# Minibinder design against an N-acetyltransferase domain-containing protein

The target is an N-acetyltransferase domain-containing protein from Bdellovibrionota.

Target sequence: MRGMSDLTIEYFLYDQISSDIVKEIVSMEREIFPSPMKEEKIARELSSKFNITILIAYEEGNPIGYKVGFERSKRIYYSWIGGVIPIHRGKGIASELMRRQHQIITEMGYRVVCTQTSNSFKPMVILNLNSGFDIKGVIQSTGDDYLTIVMEKALS

Starting binder sequence: SDNSPNSQKDFIKLLKKLMATDDKEEFKELLEDFFKIDLDEEDYDVEEIYKSVKNSKGFPAKKEQ

Structure prediction before any mutation:
Amino acid sequence: MRGMSDLTIEYFLYDQISSDIVKEIVSMEREIFPSPMKEEKIARELSSKFNITILIAYEEGNPIGYKVGFERSKRIYYSWIGGVIPIHRGKGIASELMRRQHQIITEMGYRVVCTQTSNSFKPMVILNLNSGFDIKGVIQSTGDDYLTIVMEKALS
Amino acid sequence: SDNSPNSQKDFIKLLKKLMATDDKEEFKELLEDFFKIDLDEEDYDVEEIYKSVKNSKGFPAKKEQ
């Protein structure tokens, strides 16, 4: 299966941020989102979090996908940001990143993973539904025309 | 109706339609039309999405218009 028509994709787990990792995330964000998150915001958000997981997918040393989360509470994990650059979509990378994140946090003892996403980021909504997240609510964002969709998945 | 004030209501309306639809082909068409995607091309599993949406019944969001 591997090596039919694709290159080897390698998945790395990091439990700490570094300047290089933040730069890699931002480089991918620029290819994925019209308003990519900035380096200083990523560094600031993660500097105060516990049990961070940063998964990055690489093809020939190039970062092509990522999935970042951290503890929300002792039993609840939060999946914060993630994505796969457009040219590499359709290869199961986003699903594999999510599978790995959920396996890791289940082994760490979390029972629920939750996430929030905008209804304007339709691929993420569909990915979450496909991966077994339930919609638990919606939040109307002040001053914006989008909804925040609150989703949860029970980890076995 | 993809204008700013209606995007939130449109999403809630979609959810209610999806939760009410038992025909999986109609369910798939609703998703693909709203999200402007081809679920088969993107390698998504309609059965898993169907289960997730059905498990979302009863959340406190509602269409009240």
């Amino acid at each position: 299966m591997r090596g039919m028509s694709d290159l080897t994709i390698e998945y790395f787990l990091y439990d700490q941020i570094s300047s290089d990792i933040v730069k890699e995330i931002v480089s991918m964000e620029r290819e994925i989102f019209p308003s990519p998150m900035k380096e200083e915001k990523i560094a600031r958000e993660l500097s105060s979090k516990f049990n961070i997981t940063i998964l990055i997918a690489y093809e020939e040393g190039n970062p092509i996908g990522y999935k970042v989360g951290f503890e929300r509470s002792k039993r609840i994990y939060y999946s914060w940001i993630g994505g796969v650059i457009p040219i590499h979509r359709g290869k199961g990378i986003a699903s594999e990143l999510m599978r790995r994140q959920h396996q890791i946090i289940t082994e760490m003892g979390y029972r629920v993973v939750c996430t929030q996403t905008s209804n304007s980021f339709k691929p993420m909504v569909i990915l979450n539904l496909n991966s077994g997240f339930d919609i638990k609510g919606v939040i109307q964002s002040t001053g914006d025309d989008y909804l925040t969709i609150v989703m949860e998945k029970a980890l076995s | 109706s993809d204008n700013s004030p209606n995007s939130q209501k449109d999403f809630i309306k979609l959810l209610k339609k999806l939760m009410a639809t038992d025909d999986k082909e109609e369910f798939k068409e609703l998703l693909e039309d709203f999200f402007k995607i081809d679920l088969d091309e993107e390698d998504y599993d309609v059965e898993e999405i169907y289960k997730s949406v059905k498990n979302s019944k009863g959340f406190p969001a509602k269409k009240e218009q």

All structures and outcomes described here are computed predictions, and none comes from an experiment.

## The strand pairing, second helix and flanking loops

Step 1 mutates binder Gly58 to Pro, in the loop leading into the binder's strand. The glycine has no lasting contact with the target. The mutant is predicted to bind far better and becomes the template, the design on which further mutations are made. Pro58 rests against target Ile135 and has a main-chain hydrogen bond with target Val138. Binder Lys57 gains a main-chain bond to Ile135, while binder Phe59 loses its contact with that residue. Proline probably helps by stiffening a flexible loop and offering a nonpolar ring to the target's strand.

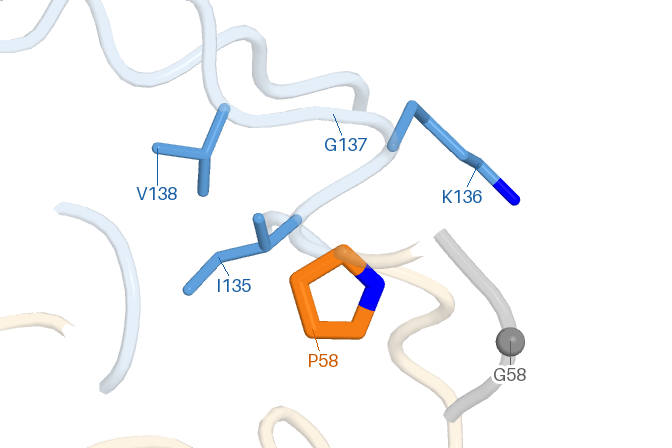
Gly58 to Pro near target Ile135 through Val138, with the old residue in gray, the new one in orange and the target's residues in blue. Each close-up shows one of several predicted models, with close polar atoms joined by dashes; only those that persist from model to model count as bonds in the text.

Step 2 combines two binder loop mutations, Asp2 to Glu and Leu39 to His. Asp2 grazes target Asn119, Ser120 and Lys122, and Leu39 just reaches target Ile126. Together they are predicted to be deleterious, and neither is kept. Neither new residue holds a contact with the target. Binder Phe34 trades its packing against Lys122 for a backbone hydrogen bond, and binder Leu31 meets Ile126. Binder Gln8 loses hydrogen bonds to target Gln140 and Asp145 and gains one to target Asp144. A polar histidine may suit the surroundings of Ile126 poorly, but the two mutations cannot be judged separately.

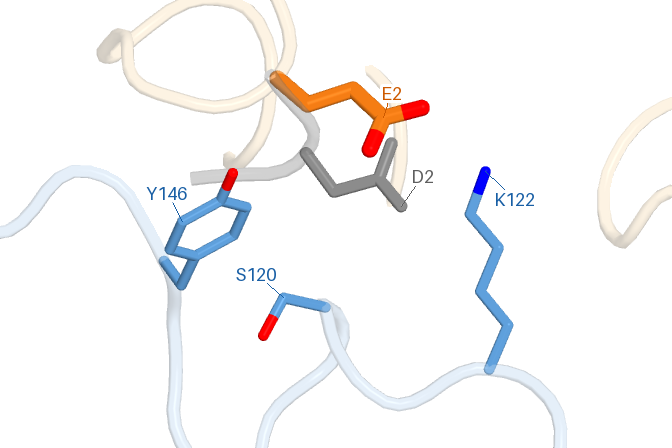
Asp2 to Glu, shown with target Ser120, Lys122 and Tyr146.

Step 3 changes Phe34 to Tyr in the binder's second helix, where the ring lies against target Lys122. This design is predicted to bind better, so Tyr34 joins the template. It keeps the packing and adds a hydrogen bond from its backbone to Lys122. Binder Gln8 exchanges its bonds to target Gln140 and Asp145 for bonds to the backbone of target Ser141 and Asp144. A ring with a hydroxyl plausibly suits this polar patch, since it can cover the lysine's carbon chain while presenting a polar tip.

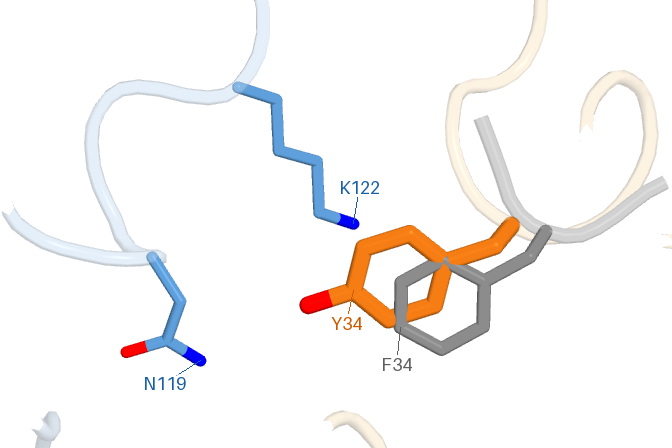
Phe34 to Tyr beside target Asn119 and Lys122.

Step 4 mutates Lys63 to Val in the binder's strand, where the lysine has no persistent target partner in this template. The mutation is predicted to be neutral and is not kept. Valine finds no partner either, and its general preference for strands brings no evident benefit.

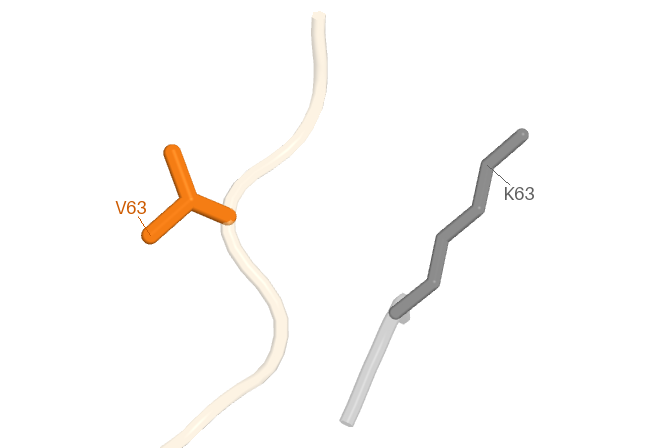
Lys63 to Val, with no target residue near enough to be drawn.

Step 5 changes binder Asp2 to Leu. In the current template, this loop residue only brushes target Asp145. Predicted binding is about the same, and Asp2 stays. The leucine does not settle against the target, which suggests that this end of the chain contributes little.

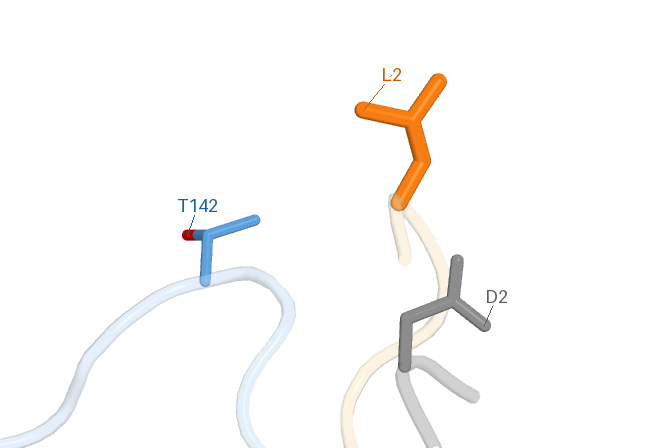
Asp2 to Leu, shown with target Thr142.

Step 6 pairs Asp45 to Ser, in the loop before the binder's third helix, with Pro60 to Ile in its strand. The backbone of Asp45 hydrogen-bonds to target Asn130, while Pro60 has no regular target contact. The pair is predicted to be beneficial, and both mutations enter the template. Ser45 keeps the backbone bond, and Ile60 lightly touches target Val138 and Gln140. Elsewhere, binder Ser7 bonds to the backbone of target Asp145, binder Ile12 meets Val138, and binder Ile37 meets target Ile126. The bond from binder Lys57 to target Ile135 is lost. Replacing proline restores a backbone NH and may make the strand more regular, although removing the charge at position 45 could also matter.

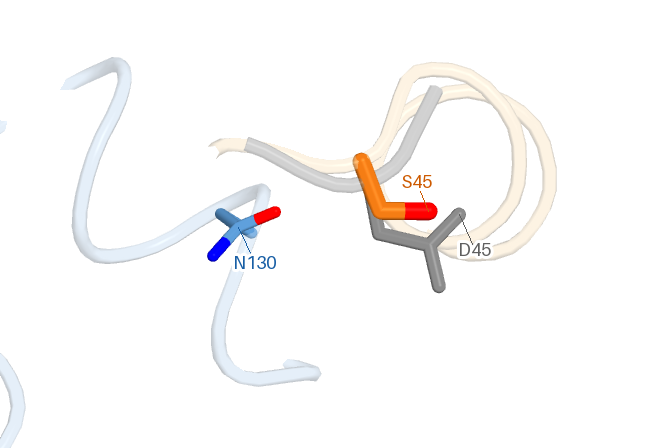
Asp45 to Ser next to target Asn130.

## The first helix and the rim of the interface

Step 7 shortens Ile12 to Val in the binder's first helix, where isoleucine contacts target Val138, Gln140 and Leu147. The change is predicted to be neutral, and the template keeps Ile12. Valine retains only the Gln140 contact, so the extra nonpolar reach of isoleucine appears dispensable.

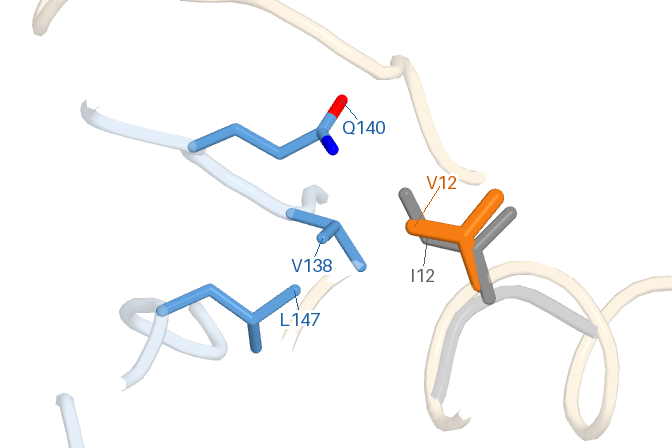
Ile12 to Val among target Val138, Gln140 and Leu147.

Step 8 mutates Phe11 to Tyr in the binder's first helix and Val53 to Leu in its third. Phe11 sits against target Asn119, Leu147 and Ile149, and Val53 against target Leu129. The double mutant is predicted to bind far worse and is discarded. Both new residues keep the same partners, but binder Ser7 loses its hydrogen bonds to target Asn119 and Asp145 and its contact with target Tyr146. New packing by binder Leu31 and Pro58 does not compensate. A hydroxyl may be costly in the largely nonpolar site around position 11, or the larger leucine may shift the binder, and this step cannot distinguish the two.

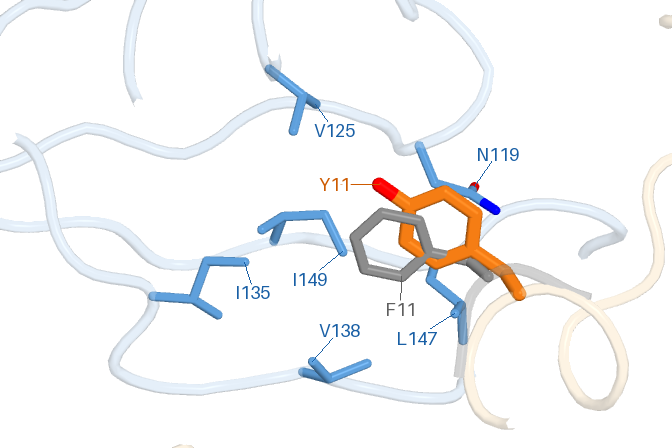
Phe11 to Tyr, with target Asn119, Val125, Ile135, Val138, Leu147 and Ile149.

Step 9 changes Glu42 to Asn in a binder loop, where the glutamate skims target Gly90. The design is predicted to bind about as well as the template, which stays unchanged. Asn42 has no stable target contact, and the negative charge here seems unimportant.

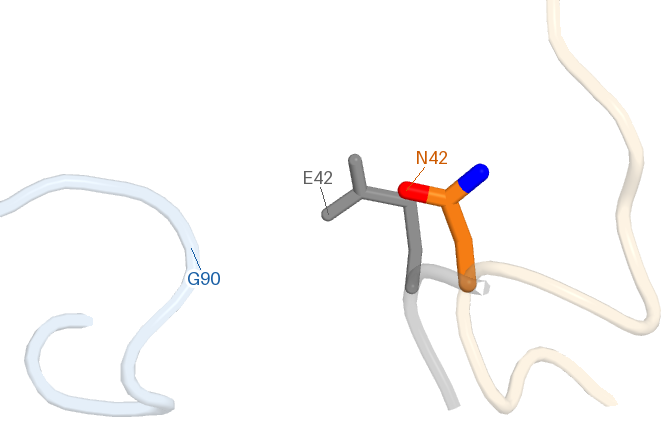
Glu42 to Asn near target Gly90.

Step 10 mutates Asn55 to Ser in the binder's third helix, at a point of faint contact with target Asp134. The predicted effect is neutral, so Asn55 remains. Serine touches Asp134 just as faintly, and probably neither small polar side chain contributes much.

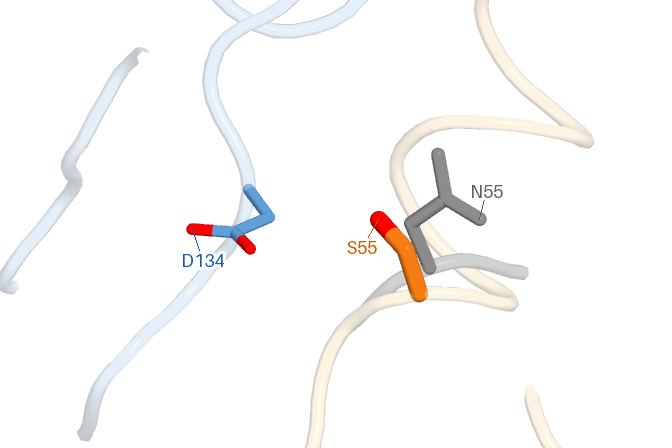
Asn55 to Ser beside target Asp134.

Step 11 changes Gln65 to Ile at the binder's C terminus, which only just reaches target Thr142. Binding is predicted to be essentially unchanged, and the mutation is dropped. Isoleucine makes the same marginal contact, presumably too loose to reward a nonpolar side chain.

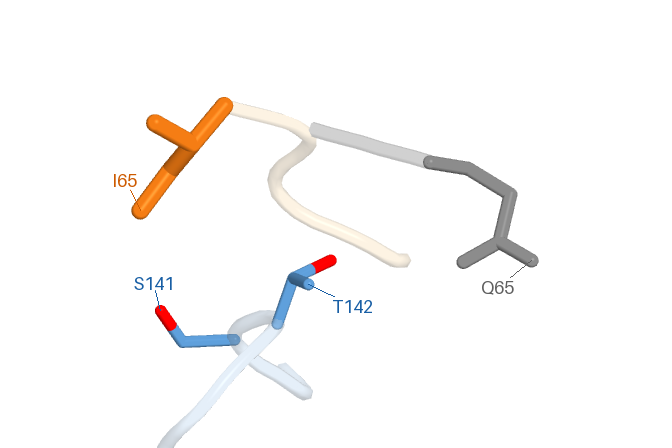
Gln65 to Ile, shown with target Ser141 and Thr142.

## The first helix and the strand

Step 12 combines Ser1 to Asp at the binder's N terminus with Ser7 to Met in its first helix. Ser1 has no settled contact. Ser7 bonds through its backbone to target Asn119, bonds to the backbone of target Asp145 and lies against target Tyr146. The combination is predicted to be neutral and is not carried forward. Asp1 remains free of the target. Met7 preserves the Asn119 bond and the Tyr146 contact, and rests against Asp145 without hydrogen-bonding to it. The placement of residue 7 may therefore matter more than its hydroxyl.

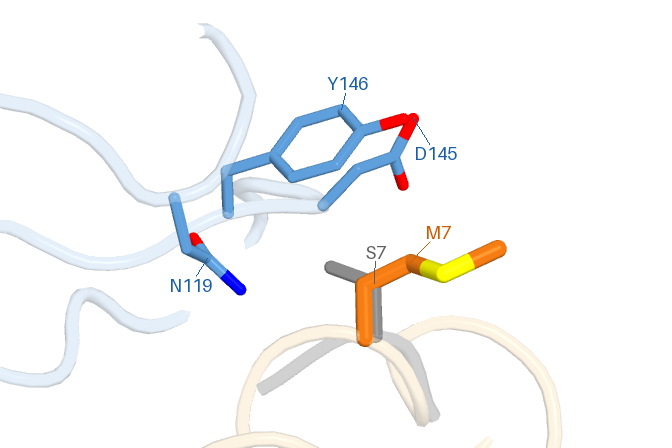
Ser7 to Met with target Asn119, Asp145 and Tyr146.

Step 13 mutates binder Phe11 to Val, replacing the ring that contacts target Asn119, Leu147 and Ile149. This single mutation is predicted to be strongly deleterious, and Phe11 stays. Valine still touches Asn119 and Leu147 but no longer reaches Ile149. Binder Ser7 loses its hold on target Asn119 and Tyr146, and binder Gln8 its packing against target Gln140. A new main-chain bond between binder Lys63 and target Thr142 does not offset this. The short, branched side chain probably leaves the nonpolar site underfilled and unsettles the helix.

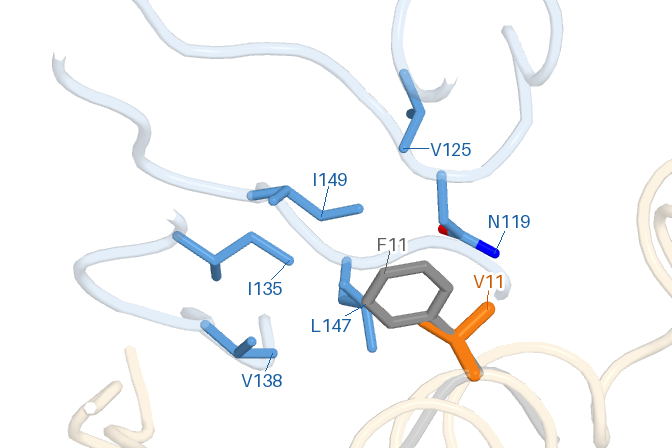
Phe11 to Val, with target Asn119, Val125, Ile135, Val138, Leu147 and Ile149.

Step 14 changes Lys62 to Tyr in the binder's strand, where the lysine lies along target Gln140. The mutant is predicted to bind worse and is set aside. Tyrosine also contacts Gln140, while binder Gln8 switches from packing against that residue to hydrogen-bonding with it. Binder Lys57 regains its bond to target Ile135, but binder Ser7 loses its contacts with target Asp145 and Tyr146. One possible explanation is that the bulky ring disturbs the area where the binder's strand and first helix meet around Gln140.

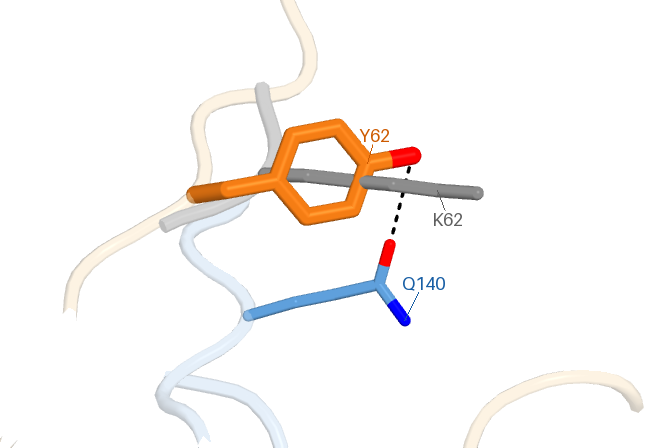
Lys62 to Tyr next to target Gln140.

Step 15 mutates Phe59 to Gln in the same strand. Phe59 forms main-chain hydrogen bonds with target Lys136 and Val138 and covers target Lys136 and Gly137. The mutation is predicted to be neutral, leaving the template as it is. Glutamine gives up the packing but keeps the bonds, suggesting that this position works mainly through its backbone.

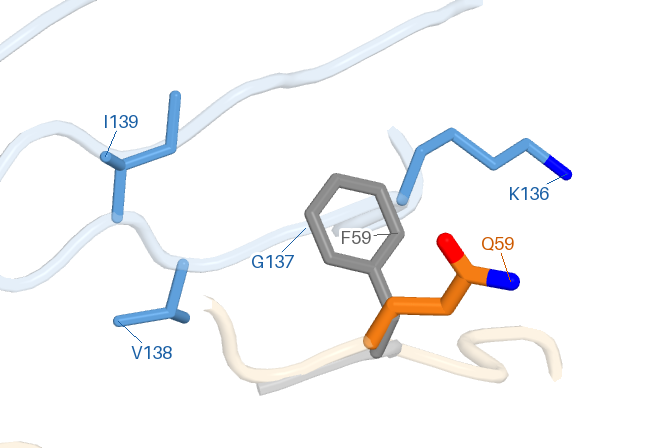
Phe59 to Gln alongside target Lys136 through Ile139.

Step 16 pairs Gln8 to Asn in the binder's first helix with Ser56 to Ile in the loop after its third. Gln8 nestles against target Gln140, Asp145, Tyr146 and Leu147 and hydrogen-bonds to the backbone of target Ser141, Asp144 and Tyr146. Ser56 touches target Ile135 and bonds to its backbone. The resulting design is predicted to bind far worse, and neither mutation is kept. Asn8 still touches Tyr146 and Leu147, but it bonds to target Asn119 in place of those backbone groups. Ile56 keeps the Ile135 contact without the hydrogen bond, and binder Ser7 loses its links to Asn119, Asp145 and Tyr146. Asparagine is probably too short to reach the target's backbone, and isoleucine has no hydroxyl, so either or both could be responsible.

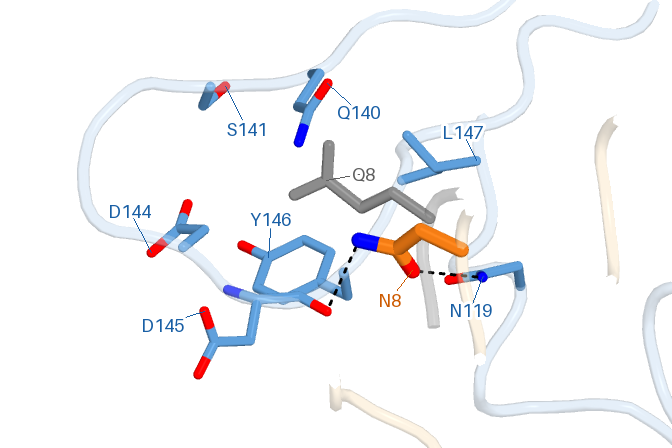
Gln8 to Asn with target Asn119, Gln140, Ser141 and Asp144 through Leu147.

## The whole interface

The best design is the template from step 6, carrying Phe34 to Tyr, Asp45 to Ser, Gly58 to Pro and Pro60 to Ile. It is predicted to bind far better than the starting design, and its interface is modelled with confidence.

Final binder sequence: SDNSPNSQKDFIKLLKKLMATDDKEEFKELLEDYFKIDLDEEDYSVEEIYKSVKNSKPFIAKKEQ

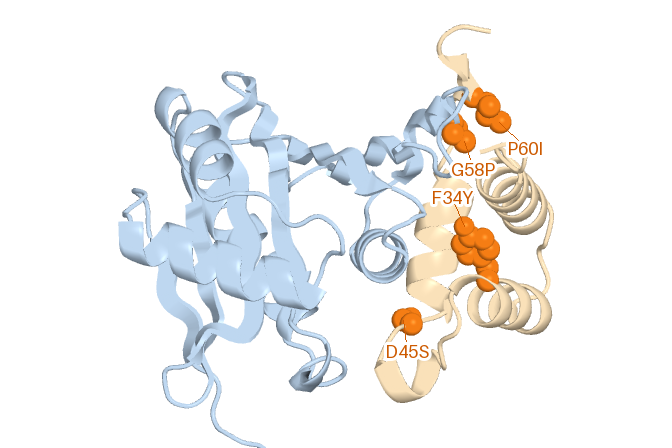
The final complex, with the target in pale blue, the binder in pale orange and the side chains that differ from the start as orange spheres.

The predictions favor a binder strand that pairs with the target's strand, using the backbones of binder Phe59, Ala61 and Lys63 against target Lys136, Val138 and Gln140. Proline suits position 58, just ahead of that strand, while the removal of proline at 60 is supported only together with Ser45. Side chains at binder positions 59 and 63 tolerate the substitutions tried.

In the binder's first helix, the predictions favor a large nonpolar ring at position 11 that reaches target Leu147 and Ile149. They also appear to favor a long polar side chain at position 8 to bond with the target's backbone. Position 7 accepts serine or methionine, both of which stay in touch with target Asn119 and Tyr146, contacts that disappear in every design predicted to bind far worse.

At binder position 34, tyrosine is favored over phenylalanine, and in the final model it lies against target Lys122 and hydrogen-bonds to target Asn119. Binder Phe35, Ile37, Tyr44, Ile49 and Val53 cover the nonpolar helix surface of target Val125, Ile126, Leu127 and Leu129, while binder Ser52 and Ser56 bond to the target's backbone. None of these supporting residues is tested alone.

The predictions argue against a small side chain at binder position 11 and against tyrosine at 62, as well as the pairs Tyr11 with Leu53, Asn8 with Ile56, and Glu2 with His39. The single mutations at peripheral binder positions 2, 42, 55 and 65 bring no predicted gain.